How side-chain replacements changed a nanobody designed against a Sel1 repeat family protein

The target, a Sel1 repeat family protein from a Nitrosomonadaceae bacterium: MNNESDDFIDDLKYALDAWIREDYKTAYKVLLPLAEQEDTGAQFLIGLMYSSGLGVSQDIKTAFKWFRLAADQGDPDAQYVLGVSYDWGETVPKGCLGEGVPKDYKEALKWYRLSAEQGFAEAQYNLGVLHYHGRGVLQDHEEAAKWWKLAAEQKLEIAQWNLEMMHENSLN

The starting nanobody, numbered sequentially rather than by an antibody scheme: QVQLQESGGGLVQAGGSLRLSCVASGRTVNALIMVWFRQAPGKERKFVAAIWGLNILYAESVKGRFTISRDNAKNTVHLQMNSLKPEDTAVYYCHSIDAITLEQYWGKGTQVTVSS

Predicted structure:
Amino acid sequence: MNNESDDFIDDLKYALDAWIREDYKTAYKVLLPLAEQEDTGAQFLIGLMYSSGLGVSQDIKTAFKWFRLAADQGDPDAQYVLGVSYDWGETVPKGCLGEGVPKDYKEALKWYRLSAEQGFAEAQYNLGVLHYHGRGVLQDHEEAAKWWKLAAEQKLEIAQWNLEMMHENSLN
Amino acid sequence: QVQLQESGGGLVQAGGSLRLSCVASGRTVNALIMVWFRQAPGKERKFVAAIWGLNILYAESVKGRFTISRDNAKNTVHLQMNSLKPEDTAVYYCHSIDAITLEQYWGKGTQVTVSS
């Protein structure tokens, strides 16, 4: 049996190169079998394609399925995306992340924490926001500040601003 | 709006080393798919290396010689280039894809020249 269409090139690299050239049909064709074989990067990229209709018709529910598979394998980008999806939930407009997903701050906390523990600054920031306001967890400004400090150390300006506002408010 | 600024290019003799840096602003580097490309005079732009999440990719021509890394504290991606060859001579570009908005951004490039 001859596998003549399968050249010995890094398929994920080839797909990413096609993506950057905006040849999304080629990118999808190469990524799909890699994602089905549990390549985490391919699962994340396929999720992005479905979420935005790149090379395929937009389908947020299918995107969420692919993001979930990548997140279960520890992909911090996908874990952040799941966190956002549960944070906003079904109240989002059609075609936005969270469509068809019930709002659930406890799930959002879970996924944000997994991503934040890997150093993902935006997840650290959003985790801090949930602790600051007591969403899905008992309100804890000290815990919020700890996460915001980690995000600020990575130059996330909104986290720095929130820390400054907390300090100003504590001084009255 | 993401902005990318490369640095670290220059002239080096064959067998030498250089370290390129790409500093991002407007977005943290861990929220970006970060890619190095290179373009030799009169040639098409070619993939060199990429990093995002848990993924690191290299072009076959640079494996074992180049190392891509991410310094989240400085919001910077590096390309350590060892054992340089004249065929590595090119303008090196930093490129990013925002993993949420899918917007793409290019740096202005940094020249690397490897003399024999």
């Amino acid at each position: 049996m001859n596998n003549e269409s399968d050249d010995f090139i890094d398929d994920l690299k080839y797909a990413l190169d096609a993506w950057i050239r905006e040849d999304y049909k080629t990118a999808y064709k190469v990524l799909l079998p890699l994602a089905e074989q549990e390549d985490t990067g391919a699962q994340f990229l396929i999720g992005l394609m479905y979420s935005s209709g790149l090379g395929v018709s937009q389908d947020i529910k299918t995107a969420f399925k692919w993001f979930r598979l990548a997140a279960d394998q520890g992909d911090p980008d996908a874990q952040y995306v799941l966190g956002v999806s549960y944070d906003w939930g079904e109240t989002v407009p059609k075609g936005c992340l969270g469509e068809g997903v019930p709002k659930d701050y406890k799930e959002a906390l879970k996924w944000y924490r997994l991503s934040a523990e890997q150093g993902f600054a935006e997840a650290q920031y959003n985790l801090g926001v949930l602790h600051y306001h007591g969403r899905g967890v008992l309100q804890d400004h000290e815990e919020a500040a700890k996460w915001w400090k980690l995000a600020a150390e990575q130059k996330l300006e909104i986290a720095q601003w929130n820390l400054e506002m907390m300090h100003e408010n504590s001084l009255n | 709006q993401v902005q990318l600024q490369e640095s670290g290019g220059g002239l080096v003799q064959a067998g030498g080393s250089l370290r390129l840096s790409c500093v991002a602003s407007g977005r943290t580097v861990n929220a970006l798919i970060m890619v190095w490309f290179r373009q030799a005079p009169g040639k098409e732009r070619k993939f060199v290396a990429a990093i995002w999440g848990l993924n690191i990719l290299y072009a076959e021509s640079v494996k074992g010689r180049f190392t891509i890394s991410r310094d989240n504290a400085k919001n910077t991606v590096h390309l350590q280039m060892n054992s340089l060859k004249p065929e590595d001579t090119a303008v090196y570009y930093c490129h990013s894809i925002d993993a949420i908005t899918l917007e793409q951004y290019w740096g202005k490039g940094t020249q690397v020249t490897v003399s024999s």

All structures and binding outcomes here were predicted by computation, not measured.

Mutant 1. L57N, in the binder's CDR2, was predicted to bind more weakly than the starting design. The leucine had rested against target L12 and K13, whereas asparagine kept only L12. Elsewhere, binder I33 lost its contact with target L16, and binder I97 picked up target W19. A lysine offers a long hydrocarbon stem beneath its charge, which probably suited leucine better than it suited a polar amide. L57 was kept.

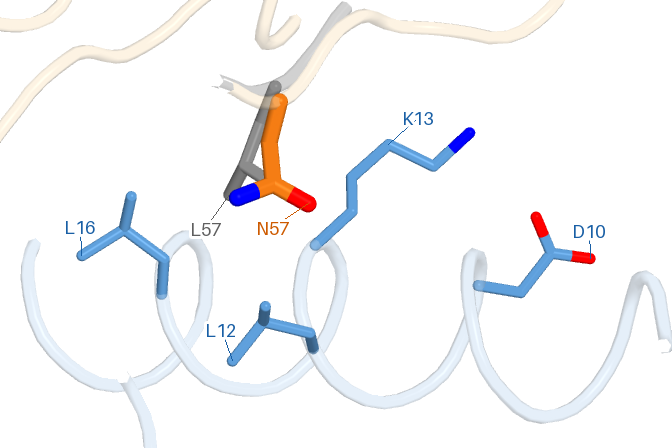
Close-up of L57N, with the old side chain in gray, the new one in orange, and target D10, L12, K13 and L16 in blue. In every panel, a dashed line is a polar contact in that particular model; some don't hold up in repeat predictions, and the text doesn't count them.

Mutant 2. I33S+I97L, in CDR1 and CDR3, made the design far less likely to bind, by the model. The two isoleucines had met target L16 and I20 respectively, hydrophobic residues one helical turn apart. The mutant could not be placed reliably on the target. Serine removed nonpolar surface and leucine moved a branch point, so either could have spoiled the fit, but neither was tried alone. Both were discarded.

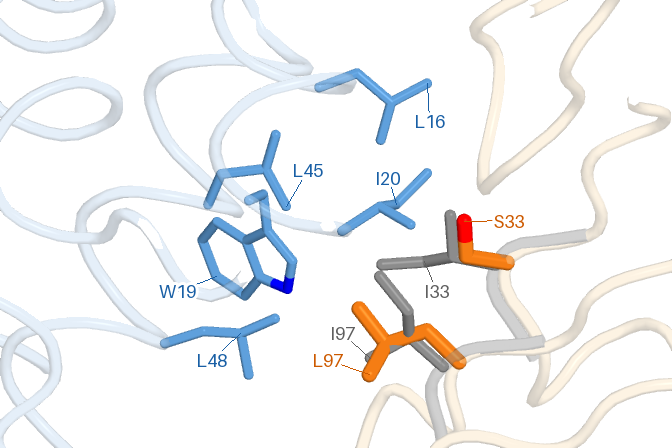
Close-up of I33S+I97L with target L16, W19, I20, L45 and L48.

Mutant 3. With A99H, in CDR3, predicted binding was essentially unchanged. Alanine had touched target F44, and histidine held that contact while also reaching target D77. There was apparently room for a larger side chain here, although filling it with a polar ring brought no clear benefit. The starting sequence remained the best design so far.

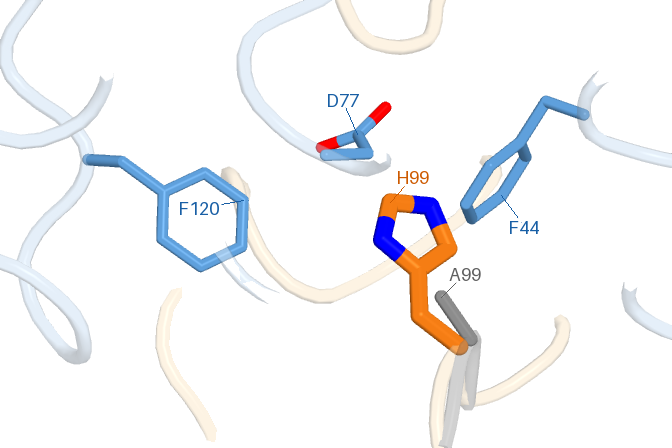
Close-up of A99H beside target F44, D77 and F120.

Mutant 4. L57F, in CDR2, greatly reduced predicted binding. Leucine had lain against target L12 and K13, but with phenylalanine the model found no dependable binding arrangement. Both side chains are hydrophobic, so the likely difficulty was fitting a broad, rigid ring into a space that had held a smaller aliphatic group. The replacement was dropped.

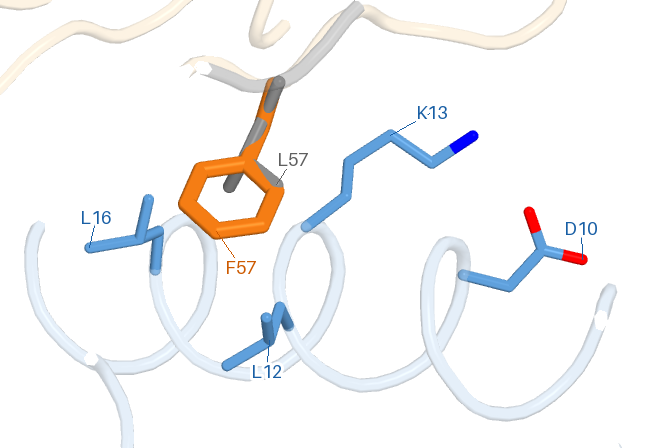
Close-up of L57F with target D10, L12, K13 and L16.

Mutant 5. N30T, in CDR1, was predicted to bind much more tightly. Asparagine had leaned on target F120 and made hydrogen bonds to target Q154 and the backbone of target G119. Threonine kept F120 and bonded to the backbone of target A121 instead, while binder I97 gained a contact with target W19. Threonine is short and branched close to the backbone, and it may have held its hydroxyl in a better position while offering a methyl group for packing. The fit of a hydrogen bond can matter more than the number made. N30T was carried forward in the best design so far.

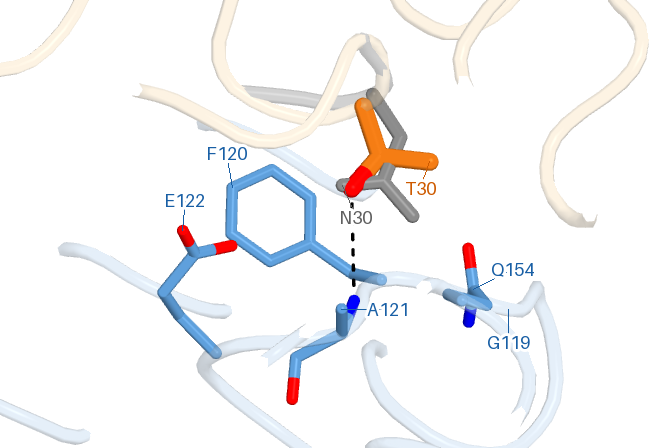
Close-up of N30T among target G119, F120, A121, E122 and Q154.

Mutant 6. T28D, also in CDR1, left the N30T design far less likely to bind in the model. Threonine had sat against target A121 and L156 and formed a hydrogen bond with target E122. The mutant gave no trustworthy complex to inspect. Aspartate would have replaced a hydrogen-bond donor with a negative charge beside a glutamate, and removed a methyl group as well, which plausibly accounted for the loss. T28 stayed.

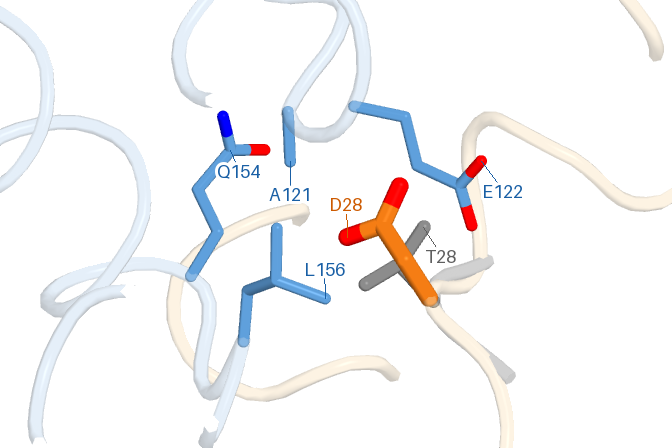
Close-up of T28D with target A121, E122, Q154 and L156.

Mutant 7. Predicted binding fell sharply with L57G, in CDR2. Glycine had no side chain to take over the leucine's contacts with target L12 and K13, and the binder's position became uncertain. The missing packing was one likely cause, and extra backbone flexibility may have added to it. The mutant was set aside.

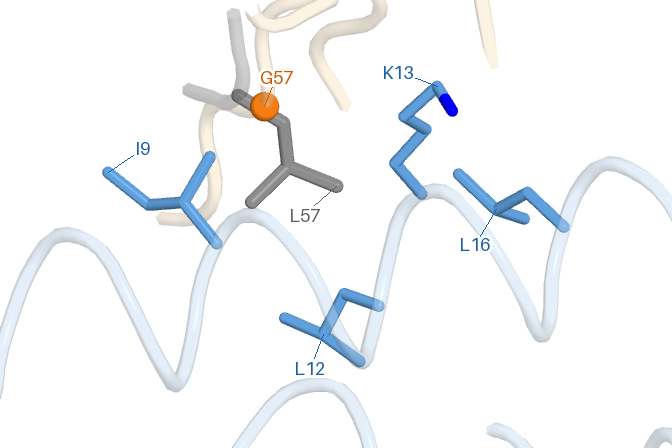
Close-up of L57G near target I9, L12, K13 and L16.

Mutant 8. W52K, in CDR2, was predicted to bind far more weakly. The tryptophan had spread across a nonpolar patch formed by target L12, L16, G41 and L45, and without it the model could not settle on a complex. A thin, flexible lysine probably could not cover the same surface as the flat indole ring, and burying its charge among leucines would have been costly. W52 was retained.

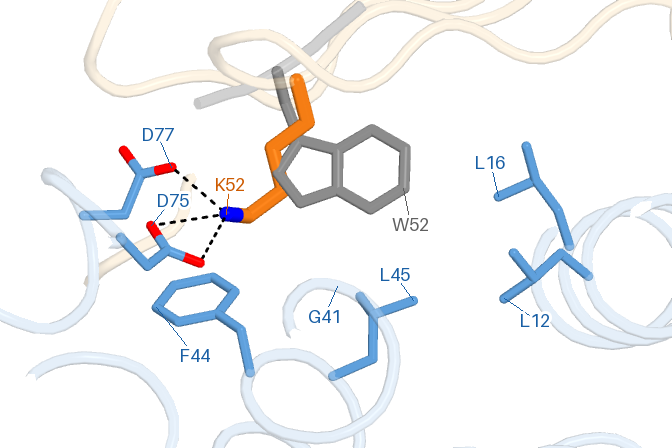
Close-up of W52K with target residues including L12, L16, G41, F44 and L45.

Mutant 9. G53N+N55F, both in CDR2, strongly reduced predicted binding. In the best design so far, binder G53 only grazed target P76 and D77, and binder N55 only brushed target L12, G41 and D75. Such light contacts can look like room to grow, yet the bulkier pair yielded no reliable placement. The loop may have been crowded or bent out of shape, though this mutant alone could not show which replacement was responsible. Neither was kept.

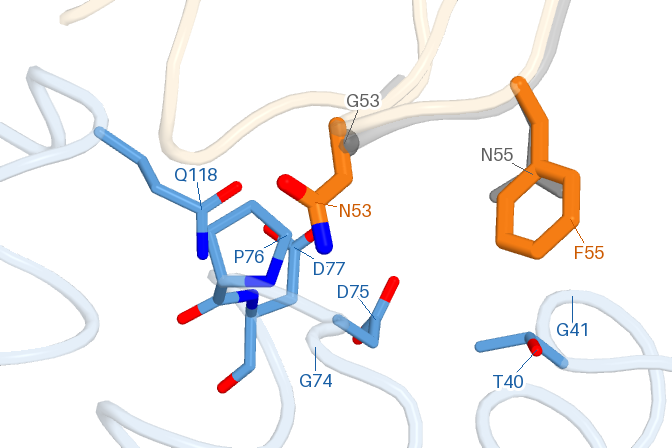
Close-up of G53N+N55F laid onto the earlier design's pose, with target residues including G41, D75, P76 and D77.

Mutant 10. N55R, in CDR2, was less likely to bind, by the model. Where asparagine had made only glancing contact, arginine settled against target L12 and G41 and formed a salt bridge with target D39. Binder L54 also gained target D75. However, binder I33 lost target L16 and binder I97 lost target I20. One reading is that the new interactions shifted the binder away from more valuable hydrophobic packing, which is a reason to inspect the whole interface after a local change. N55 remained.

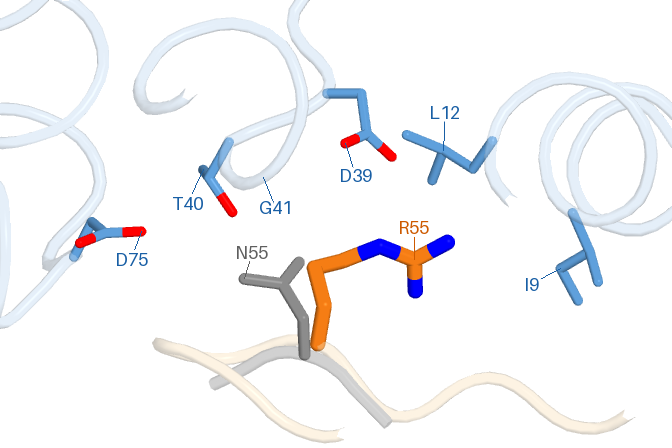
Close-up of N55R with target residues including L12, D39, G41 and D75.

Mutant 11. With G53Y, in CDR2, the design was predicted to bind much more weakly. Glycine had been just within reach of target P76 and D77, and the tyrosine mutant had no credible docked structure. A large ring may not have fitted where the loop approached the target, or the loop may have needed backbone angles that glycine adopts most easily. The glycine was left in place.

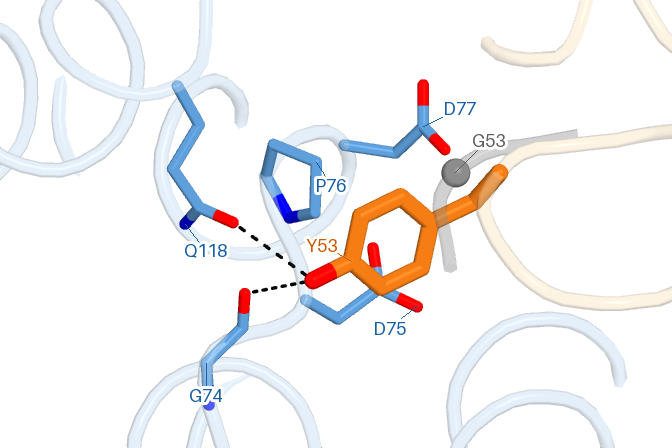
Close-up of G53Y beside target G74, D75, P76, D77 and Q118.

Mutant 12. T28R, in CDR1, caused a large drop in predicted binding. It removed the threonine that had touched target A121 and L156 and bonded to target E122, and no well-defined complex emerged. A positive charge near E122 might have seemed attractive, but arginine fared poorly just as aspartate had. Together, the two suggested that this site depended on threonine's compact shape and hydroxyl group more than on charge. The replacement was not adopted.

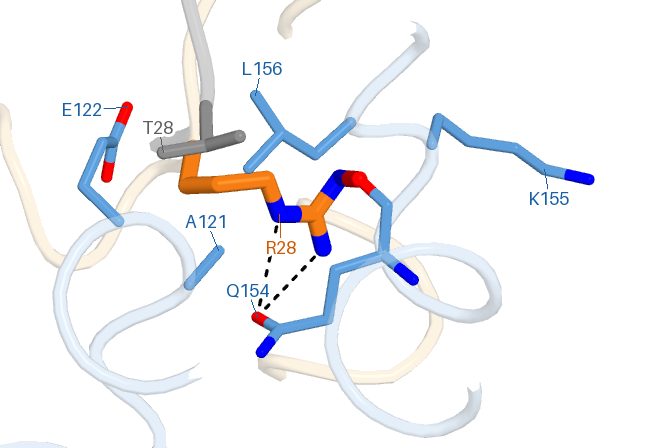
Close-up of T28R with target A121, E122, Q154, K155 and L156.

Mutant 13. L57V, in CDR2, was far less likely to bind, according to the model. Valine still met target L12 and K13, as leucine had, so the contacts did not explain the result. With asparagine, phenylalanine, glycine and valine all unfavorable, the position seemed to need leucine's particular combination of length, branching and hydrophobicity. The N30T design was still the best design so far.

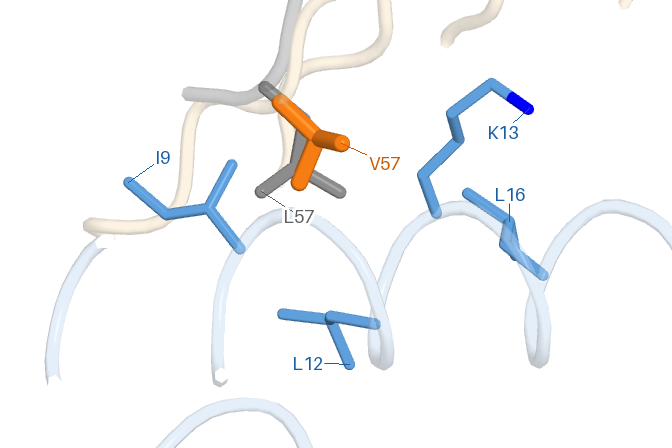
Close-up of L57V near target I9, L12, K13 and L16.

Mutant 14. Predicted binding improved with L102A, in CDR3. Leucine had touched target L48 and L54, and alanine kept only L48. Elsewhere, binder R27 gained a salt bridge with target E122, and binder Q104 gained a hydrogen bond to target Y24. The smaller side chain may have let the binder seat itself more comfortably, which would mean that the leucine had been in the way despite its hydrophobic contacts. L102A joined N30T in the best design so far.

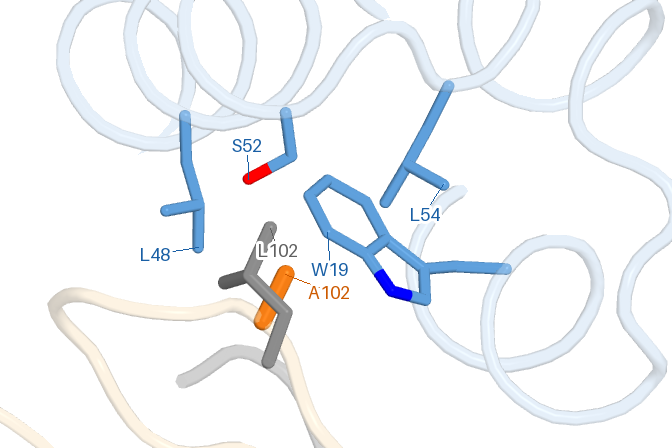
Close-up of L102A with target W19, L48, S52 and L54.

Mutant 15. I100L, in CDR3, left predicted binding about the same. Isoleucine had rested on target Y80, whereas leucine made only light contact with target L48, Y80 and V81. The position seemed to accept either isomer, even with somewhat looser packing. The best design so far stayed at N30T+L102A.

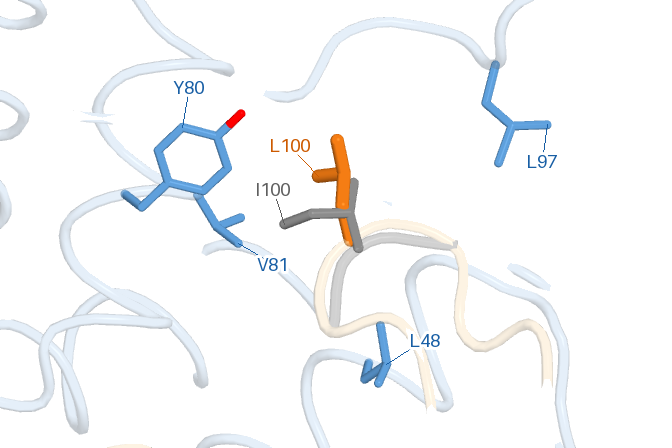
Close-up of I100L with target residues including L48, Y80 and V81.

Mutant 16. A99V+I100L, in CDR3, was predicted to bind more tightly. Alanine had reached only target F44, but valine also met target D77, Y80 and F120, while leucine took over the isoleucine's contact with Y80. The backbone of binder T28 gained a hydrogen bond to target E122, binder N75 came against target K155, and binder Q104 lost its bond to target Y24. Because I100L alone had been neutral, the gain probably came from valine, by itself or together with the leucine. A compact nonpolar branch may have fitted among these aromatic rings better than histidine had. Both replacements were carried forward.

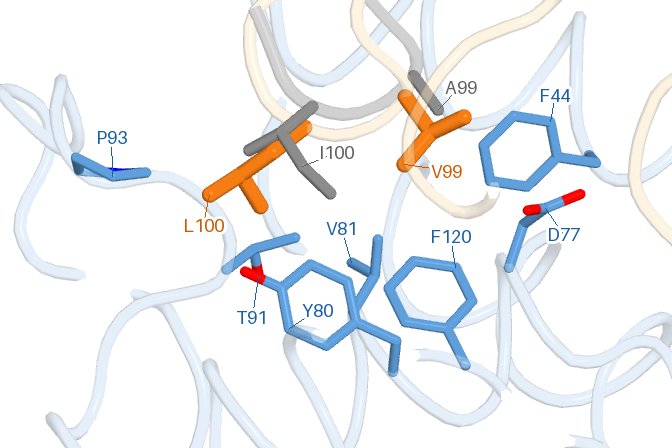
Close-up of A99V+I100L with target residues including F44, D77, Y80, V81 and F120.

Mutant 17. V35P+I97V, in CDR1 and CDR3, made little difference to predicted binding. Proline preserved the contact that binder V35 had made with target I20. The shorter valine at binder position 97 kept target W19 but no longer reached I20, and the backbone of binder G53 lost its hydrogen bond to target D77. These losses may have been minor, or the two replacements may have offset each other. The pair was not taken up.

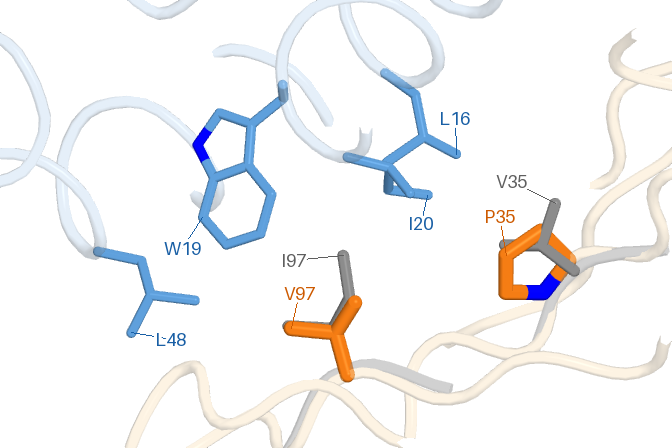
Close-up of V35P+I97V with target L16, W19, I20 and L48.

Mutant 18. G53R, in CDR2, was predicted to bind far more weakly. The glycine's backbone had formed a hydrogen bond with target D77, whereas arginine lay against target P76 without that bond. New hydrogen bonds joined binder W52 to target D77, the backbone of binder Y58 to target K13, and binder Q104 to the backbone of target W19, but they did not compensate. Mutant 17 had lost the G53 bond at little cost, so crowding or distortion of the loop was the likelier cause, consistent with the other mutants that enlarged this residue. G53 was kept.

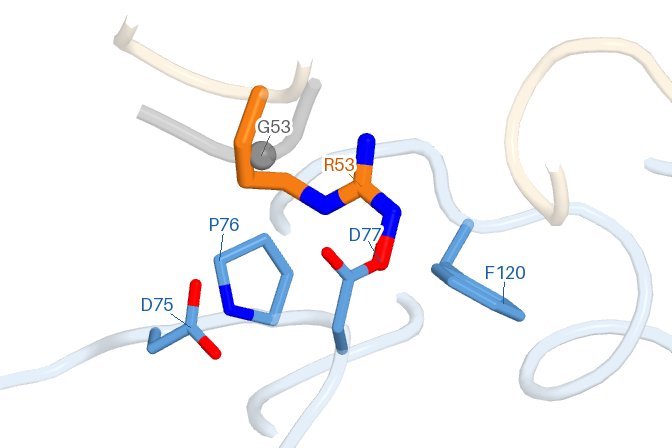
Close-up of G53R beside target D75, P76, D77 and F120.

The best design overall was mutant 16, which carried N30T+A99V+I100L+L102A. It was predicted to bind much more tightly than the starting nanobody, and its interface was modelled with confidence.

Its sequence: QVQLQESGGGLVQAGGSLRLSCVASGRTVTALIMVWFRQAPGKERKFVAAIWGLNILYAESVKGRFTISRDNAKNTVHLQMNSLKPEDTAVYYCHSIDVLTAEQYWGKGTQVTVSS

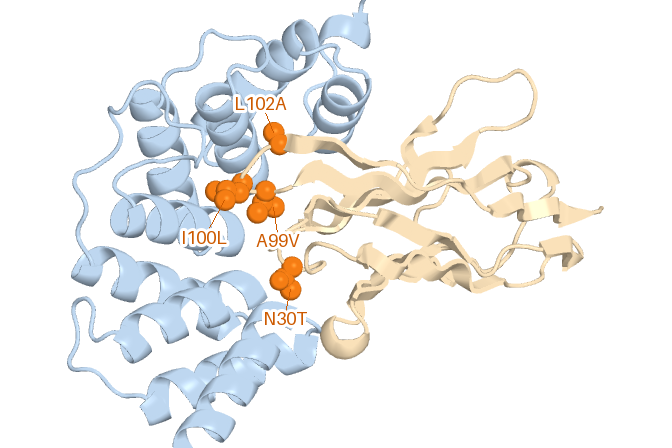
The whole final complex, with the target in pale blue, the binder in pale orange, and the side chains that differ from the start as orange spheres.

Against this target, the predictions favored a binder that covered the hydrophobic helical surface with closely fitting side chains. Binder W52 supplied a broad aromatic ring over target L12, L16, G41 and L45, and binder L57 lay on target L12 and K13, where no tested substitute matched it. Binder I33 covered target L16, while binder V35, F37, H95, I97 and W106 gathered around target I20, although their individual contributions were not isolated.

Around target F120, A121 and E122, the model preferred small, neutral side chains able to both pack and form hydrogen bonds, with threonine at binder positions 28 and 30. In CDR3 it favored a compact valine at 99 among target F44, Y80 and F120, an aliphatic residue such as leucine at 100, and a small alanine at 102 beside target L48.

The predictions argued against a charge of either sign at binder position 28, lysine in place of W52, anything larger than glycine at 53, arginine at 55, and the I33S+I97L pair. They favored preserving the hydrophobic packing and the shape of CDR2 over adding salt bridges or hydrogen bonds at their expense.